Q: What are the target and the starting design, and how do they sit together?

A: The target is a Knr4/Smi1-like domain-containing protein from Pseudomonadota, and the binder is a 94-residue minibinder.

Target: MKNSISDLINKNILDGSEVVISGEVNKEFVKKAESMLGVSFPPSYSSFIEKFGSIEIDNRSFAGLFENEVGQDGDVVSFTLFQREDVGLPNKYIALDFQDGDYLLCIDTSIVNNENEYPVVLVNPDSLESHKVNDSFYDYITEYLDA

Starting binder: GRLPKISEEQKEELLDFLRSIKEENPGVTLEVDSYEKEEEGRREPRLHPRIRLTTEEDLERVKEKLEEMGLRRYRLQPFPPLNSYTVRIFVKLE

This is the structural model for those sequences.
């Protein structure tokens, strides 16, 4: 039986992790974020935003939305657009985090996997080369939280 | 922008600024992680300050300081309903 993201968050809190969750977001704001970025969000990521908004855990982030607003500093739209401008991040990517300053954690919307999901990749912001780390956002976040 | 490489003077300017915010506001936390990354046989020192702020005013102060210093590699995570505004900053050290 797979544990839900909520169950895994609770496990991390009990294990001593610092977790900040921004809260539920209505579907219409997820649709607006897609429109502003010019991409479709995979179902697992859309559902994540609707239920949690965005999450910070220790030194990692899972960018999303908060306060039923789109384009706020630090949300997935603002962060992705900033990277398009600053490092030339291709438009196909949804940027979720900056891992240690070396890699952008992204969803690659140019490649459709099982169940209309997109792979999660690490993108070198200097070379723009990428390396796949999971088949979907759901796989990435659950593996990270279960580690 | 590239991962910025900062001088000892710029490092102290950044850290003194972040410490001053923490000193002014007891609810602020500041953690500074430093490590070395090996590239092409060289050890490259890295600095990774993580500051968790309690007001939007202090968040704007940090954003303005980063812009003034030309530090463009950072992750900003405002969580206004919780009065929590995290900034993770990434630099190389000379």
């Amino acid at each position: 039986m797979k544990n839900s993201i909520s169950d895994l968050i609770n496990k991390n809190i009990l294990d001593g992790s610092e977790v900040v969750i921004s809260g539920e977001v209505n579907k219409e704001f997820v649709k607006k974020a897609e429109s502003m970025l010019g991409v479709s969000f995979p179902p697992s990521y859309s559902s994540f935003i609707e239920k949690f908004g965005s999450i910070e855990i220790d030194n990692r982030s899972f960018a999303g939305l908060f306060e039923n607003e789109v384009g706020q500093d630090g949300d997935v739209v603002s962060f992705t657009l900033f990277q398009r401008e600053d490092v030339g991040l291709p438009n196909k990517y949804i940027a979720l985090d900056f891992q240690d300053g070396d890699y952008l954690l992204c969803i690659d919307t140019s490649i459709v996997n099982n169940e209309n999901e997109y792979p999660v990749v690490l993108v070198n912001p200097d070379s723009l080369e990428s390396h796949k780390v999971n088949d979907s956002f759901y796989d990435y976040i659950t593996e990270y939280l279960d580690a | 922008g590239r991962l910025p490489k900062i001088s000892e003077e710029q490092k102290e300017e950044l850290l003194d600024f972040l410490r001053s915010i923490k000193e002014e506001n007891p609810g602020v936390t500041l953690e500074v992680d430093s490590y070395e990354k090996e590239e092409e046989g060289r050890r490259e020192p890295r600095l990774h300050p993580r500051i968790r702020l309690t007001t939007e005013e202090d968040l704007e102060r940090v954003k303005e300081k980063l812009e003034e210093m030309g530090l463009r590699r950072y992750r900003l995570q405002p969580f206004p309903p919780l009065n929590s505004y995290t900034v993770r900053i990434f630099v190389k050290l000379e």

All structures and outcomes here are a model's predictions, plausible but unconfirmed by measurement. The binder lays its strands across an acidic surface. Its Lys37 and Arg46 pair with target Asp102, and its Arg73 with target Asp126, while its Phe79 and Phe90 supply aromatic packing. Mutations always refer to the binder, and each mutant is compared with the parent, the best design so far.

Q: What do Lys37Glu, Arg75Glu and Pro80Thr do?

A: They are predicted to be severely damaging. On the strands, Glu37 turns a salt bridge with target Asp102 into a like-charge encounter, and Glu75 sits near target Asp97. Repulsion is the likely cause, since Thr80 only grazes the target.

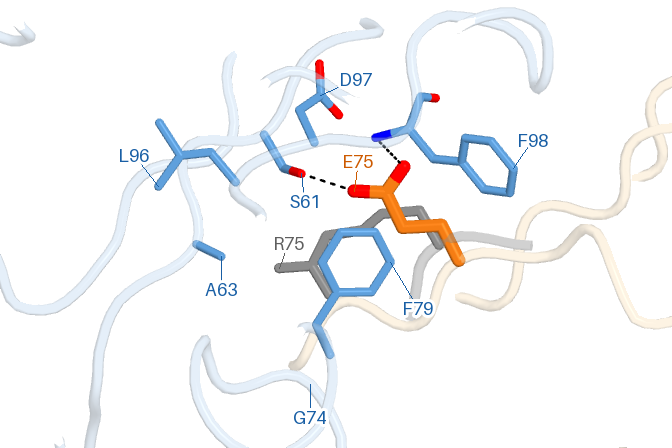
Arg75Glu near target Ser61 and Asp97, with the old side chain gray, the new one orange and target residues blue. Throughout, dashed lines are the polar contacts of just the one model drawn; the text goes by what most predictions agree on, which may be fewer bonds.

Q: And Gln77Ser, Ser84Arg and Arg88Tyr?

A: This mutant is a better predicted binder and becomes the parent. On strand 3, Ser77 hydrogen-bonds to target Glu56 and Ser61, where glutamine only packed. On strand 4, Arg84 adds salt bridges to target Glu18 and Glu56. Tyr88 removes a positive charge beside target Arg60, and binder Arg75 takes over the bridge to target Asp97. Any of these could contribute.

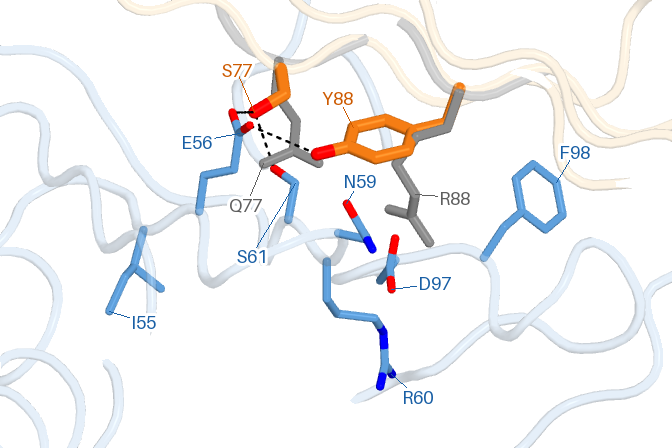
Arg88Tyr and Gln77Ser with target Glu56, Asn59 and Ser61.

Q: What about Pro80Ala, Tyr88His and Phe90His?

A: The mutant is less likely to bind, by the model. Ala80 gives up only faint loop contacts, but on strand 4 His88 loses packing on target Ser61, and His90 on target Asp100. The smaller rings may cover this surface less well.

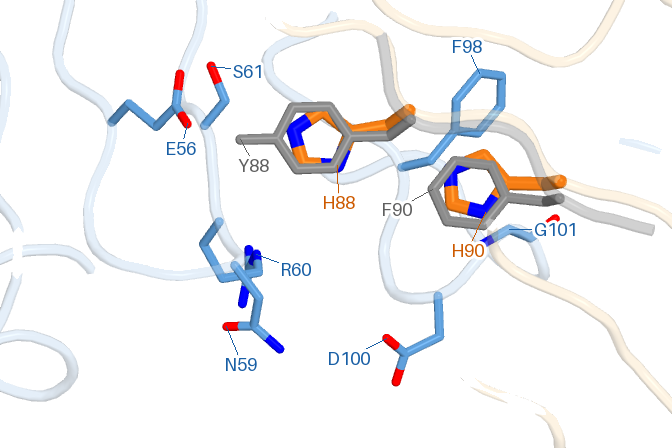
Tyr88His and Phe90His with target Asn59, Ser61, Phe98 and Asp100.

Q: How do Leu3Met, Arg46Phe and Arg73Tyr fare?

A: They give a far poorer predicted binder, with no reliable placement on the target. Leu3 was peripheral, whereas the arginines paired with target Asp102 and Asp126, which uncharged aromatic rings cannot do.

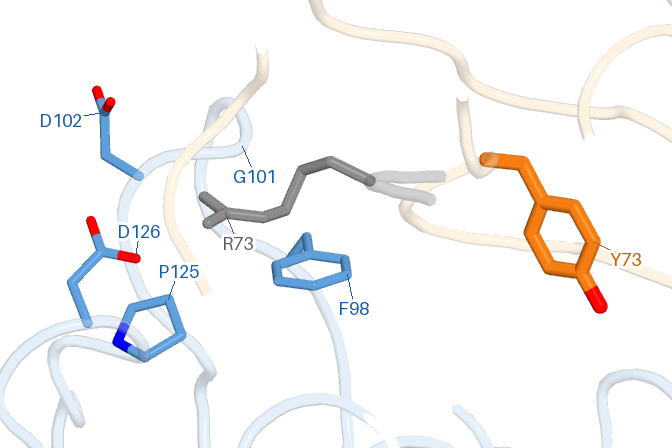
Arg73Tyr, overlaid on the parent's pose, near target Phe98 and Asp126.

Q: What follows from Gly1Glu, Arg72Lys and Pro80Asp?

A: Binding is much less likely, by the model, which cannot settle on a pose for these loop mutations. Both Gly1 and Arg72 engaged target Asp86. Lysine keeps the positive charge, but a glutamate near that aspartate may be repelled.

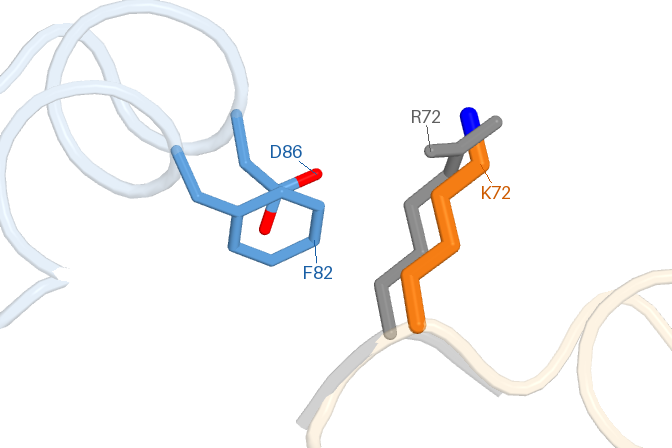
Arg72Lys with target Phe82 and Asp86.

Q: And Ile51Val, Ser77Gln and Pro78Gly?

A: They are predicted to be tolerated, with about no change, so the parent stays. Position 51 makes no lasting target contact. On strand 3, Gln77 trades hydrogen bonds for packing on target Ser61, and Gly78 only brushes target Phe66 and Gly74, where proline packed. Neither original contact seems essential.

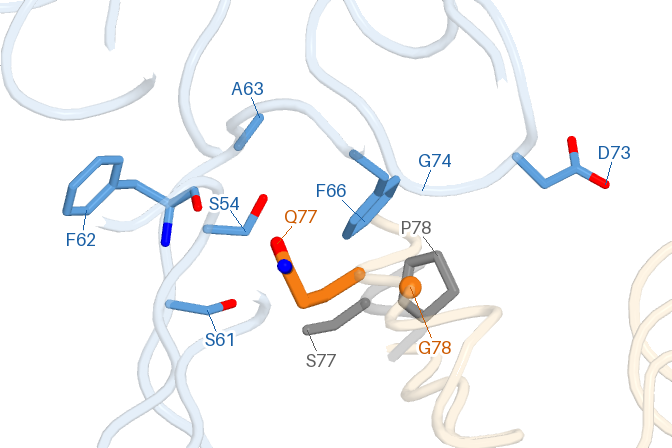
Ser77Gln and Pro78Gly with target Ser61, Phe66 and Gly74.

Q: What happens with Arg73Tyr, Arg75Tyr and Phe79Met?

A: The combination is predicted to be highly damaging. Tyr73 comes away from the target, and Tyr75 shifts toward target Asp73, so the bridges to target Asp126 and Asp97 disappear. Met79 also gives up the ring's broad packing across target Val20, Ile21 and Ile55.

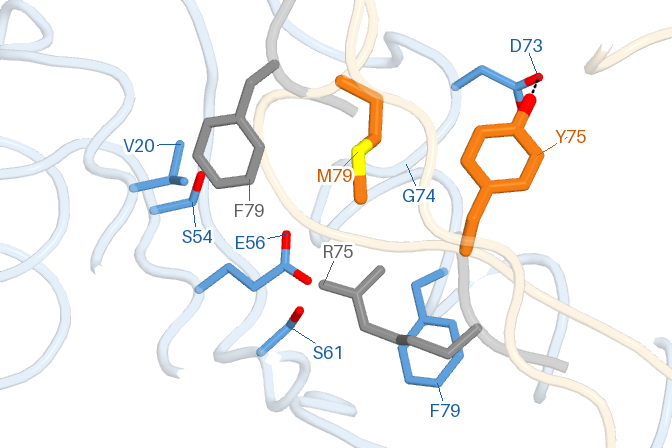
Arg75Tyr and Phe79Met with target Val20, Glu56 and Asp73.

Q: What about Arg50Gln, Thr86Asp and Phe90Leu?

A: This is a much poorer predicted binder, lacking a dependable pose. These strand positions had contacted target Asn59, Glu56 and Phe98, respectively. Replacing threonine's hydrogen-bonding hydroxyl with an acid beside target Glu56 is a plausible culprit, though nothing isolates it.

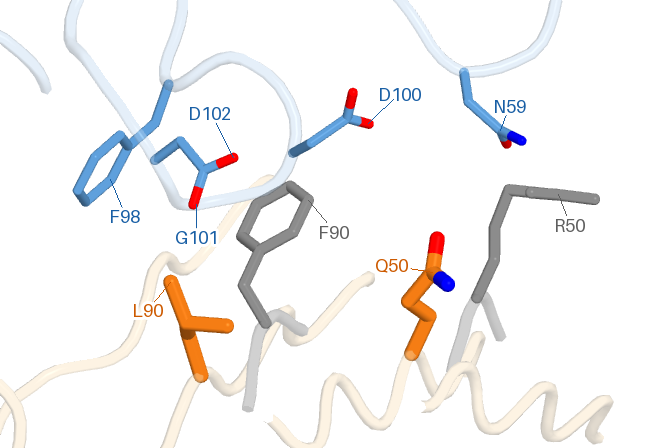
Phe90Leu and Arg50Gln with target Asn59, Phe98 and Asp100.

Q: And Arg50Glu, Ser77Thr and Phe90Tyr?

A: By the model, this mutant is less likely to bind. Glu50 loses target Asn59, and Thr77 keeps a hydrogen bond to target Glu56 but not Ser61. Tyr90 retains its packing and adds a hydrogen bond to the backbone of target Phe98, which apparently does not compensate.

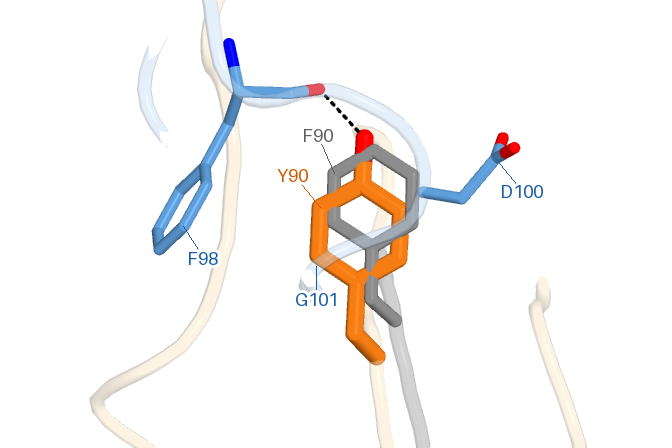
Phe90Tyr with target Phe98, Asp100 and Gly101.

Q: How do Arg2Lys, Pro81Lys and Tyr88Lys fare?

A: They are predicted to be advantageous and are carried forward. Lys81, in a loop, gains contact with target Glu67. Lys88 exchanges packing for a hydrogen bond to the backbone of target Asn59, while Lys2 loosens from target Asp126. The extra positive charge may suit this acidic surface.

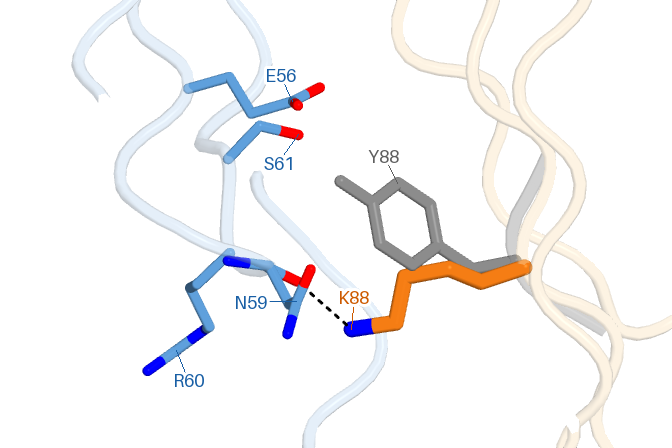
Tyr88Lys with target Asn59, Arg60 and Ser61.

Q: What do Arg46Met, Leu76Asp and Pro78Leu do?

A: They make a far poorer predicted binder. Met46, on strand 2, cannot keep the bridge to target Asp102. On strand 3, Asp76 replaces packing on target Asp73 with a like charge. Leu78 still packs against target Phe66, so the charge changes look more suspect.

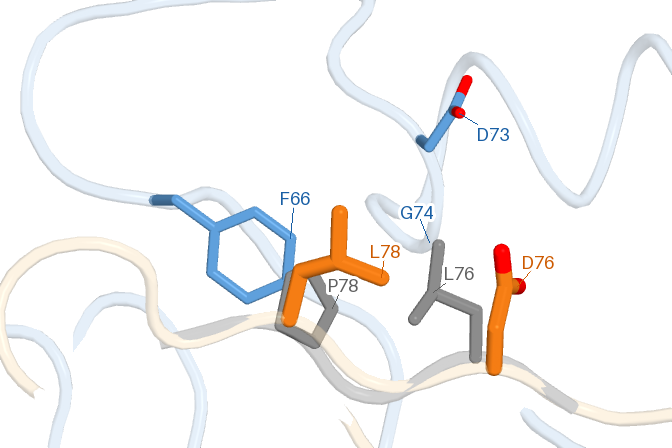
Pro78Leu and Leu76Asp with target Phe66, Asp73 and Gly74.

Q: And Gly1Tyr, Arg52Gln and Tyr74Leu?

A: The model makes binding far less likely. Tyr1 loses the backbone hydrogen bonds that the terminal glycine made to target Asp86. Strand positions 52 and 74 touch the target only lightly before and after, so the terminus is the clearest lead.

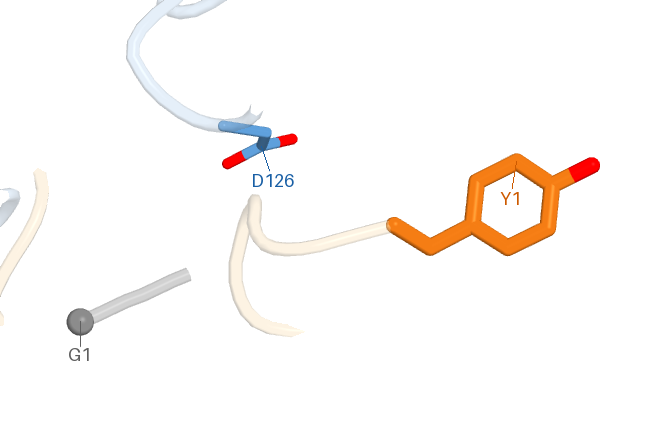
Gly1Tyr near target Asp126, with the old binder overlaid on the new pose.

Q: What about Gly1Arg, Pro80Leu and Arg84Glu?

A: These are predicted to be strongly damaging. Arg1 loses the hydrogen bonds to target Asp86 despite its complementary charge, and Leu80 adds only glancing contacts. Glu84 forfeits the bridges to target Glu18 and Glu56, which would presumably repel it.

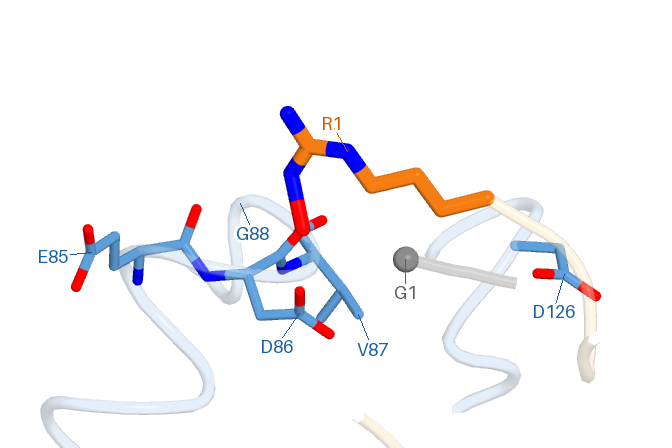
Gly1Arg with target Asp86 and Asp126.

Q: What comes of Leu3Met, His48Gln and Pro78Val?

A: The result is a better predicted binder and the new parent. Met3, in the terminal loop, packs on target Gly101, while Gln48, on strand 2, eases off target Asp100. Val78 keeps proline's contacts with target Phe66 and Gly74. Valine generally suits strands better, but the contacts do not clearly explain the gain.

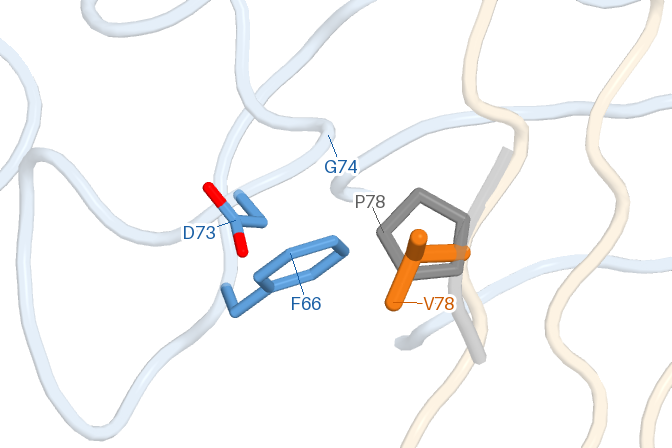
Pro78Val with target Phe66, Asp73 and Gly74.

Q: And Lys2Arg, Arg50Tyr and Arg52Ala?

A: This mutant is less likely to bind, by the model. Position 2 still just grazes target Asp126. On strand 2, Tyr50 gains hydrogen bonds to target Glu56 and Asn59, while Ala52 loses faint contacts and binder Ser77 lets go of target Glu56. Removing two positive charges may outweigh the new bonds.

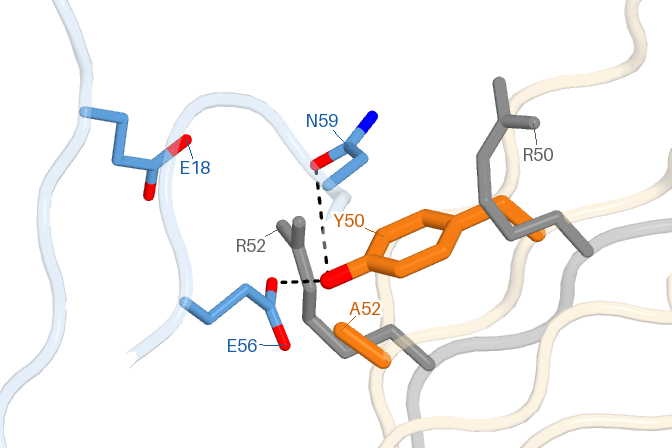
Arg50Tyr and Arg52Ala with target Glu18, Glu56 and Asn59.

Q: How do Arg46Gln, Arg75Lys and Arg84Lys fare?

A: They are predicted to be damaging. Gln46 drops the bridge to target Asp102. Lys75 loses the bridge to target Asp97 and hydrogen bonds to the backbone of target Ser61 and Leu96, suggesting that arginine's branched tip matters. Lys84 keeps its bridges but not the packing on target Val20.

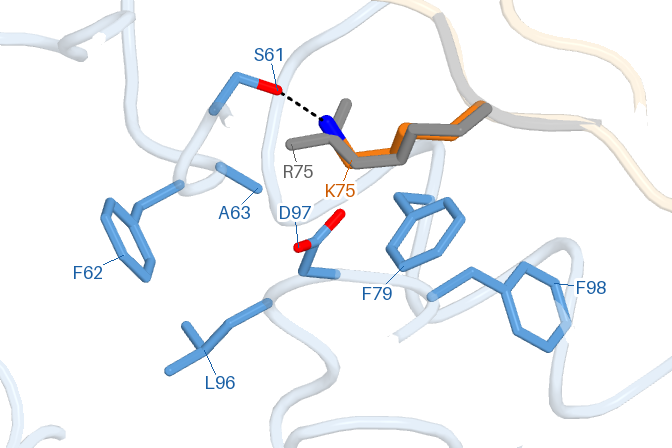
Arg75Lys with target Ser61, Leu96 and Asp97.

Q: What about Met3Gln, Arg52Gln and Arg73Gln?

A: The mutant is a poorer predicted binder. Gln3 leaves target Gly101, and position 52 remains marginal. Gln73 still packs on target Phe98, but this shorter, neutral loop residue loses target Gly101, Pro125 and the bridge to Asp126.

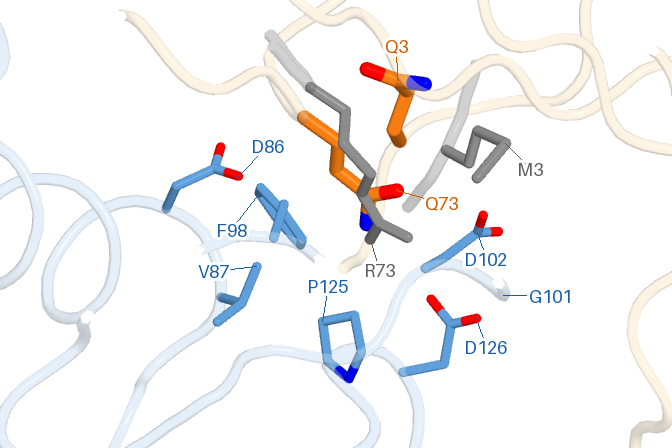
Arg73Gln and Met3Gln with target Phe98, Gly101 and Asp126.

Q: Which design is best overall?

A: It carries Arg2Lys, Leu3Met, His48Gln, Gln77Ser, Pro78Val, Pro81Lys, Ser84Arg and Arg88Lys, and is a far better predicted binder than the start, with a confidently modelled interface.

Best design: GKMPKISEEQKEELLDFLRSIKEENPGVTLEVDSYEKEEEGRREPRLQPRIRLTTEEDLERVKEKLEEMGLRRYRLSVFPKLNRYTVKIFVKLE

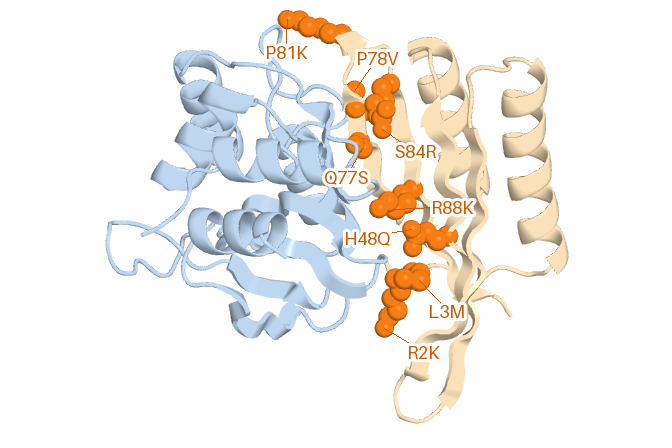
The final complex, with the target pale blue, the binder pale orange and side chains that differ from the start as orange spheres.

Q: So what does this target want from a binder?

A: The mutations came in groups, so individual roles are inferred. The predictions favor positive side chains facing the target's acids: binder Lys37 and Arg46 at Asp102, Arg73 at Asp126, Arg75 at Asp97, and Arg84 at Glu18 and Glu56. They also favor binder Phe79 against target Val20 and Ile55, binder Phe90 by target Gly101, a compact residue such as valine at binder position 78, and glycine at the terminus beside target Asp86. They disfavor replacing those arginines or that glycine, and adding acidic side chains to the binding face.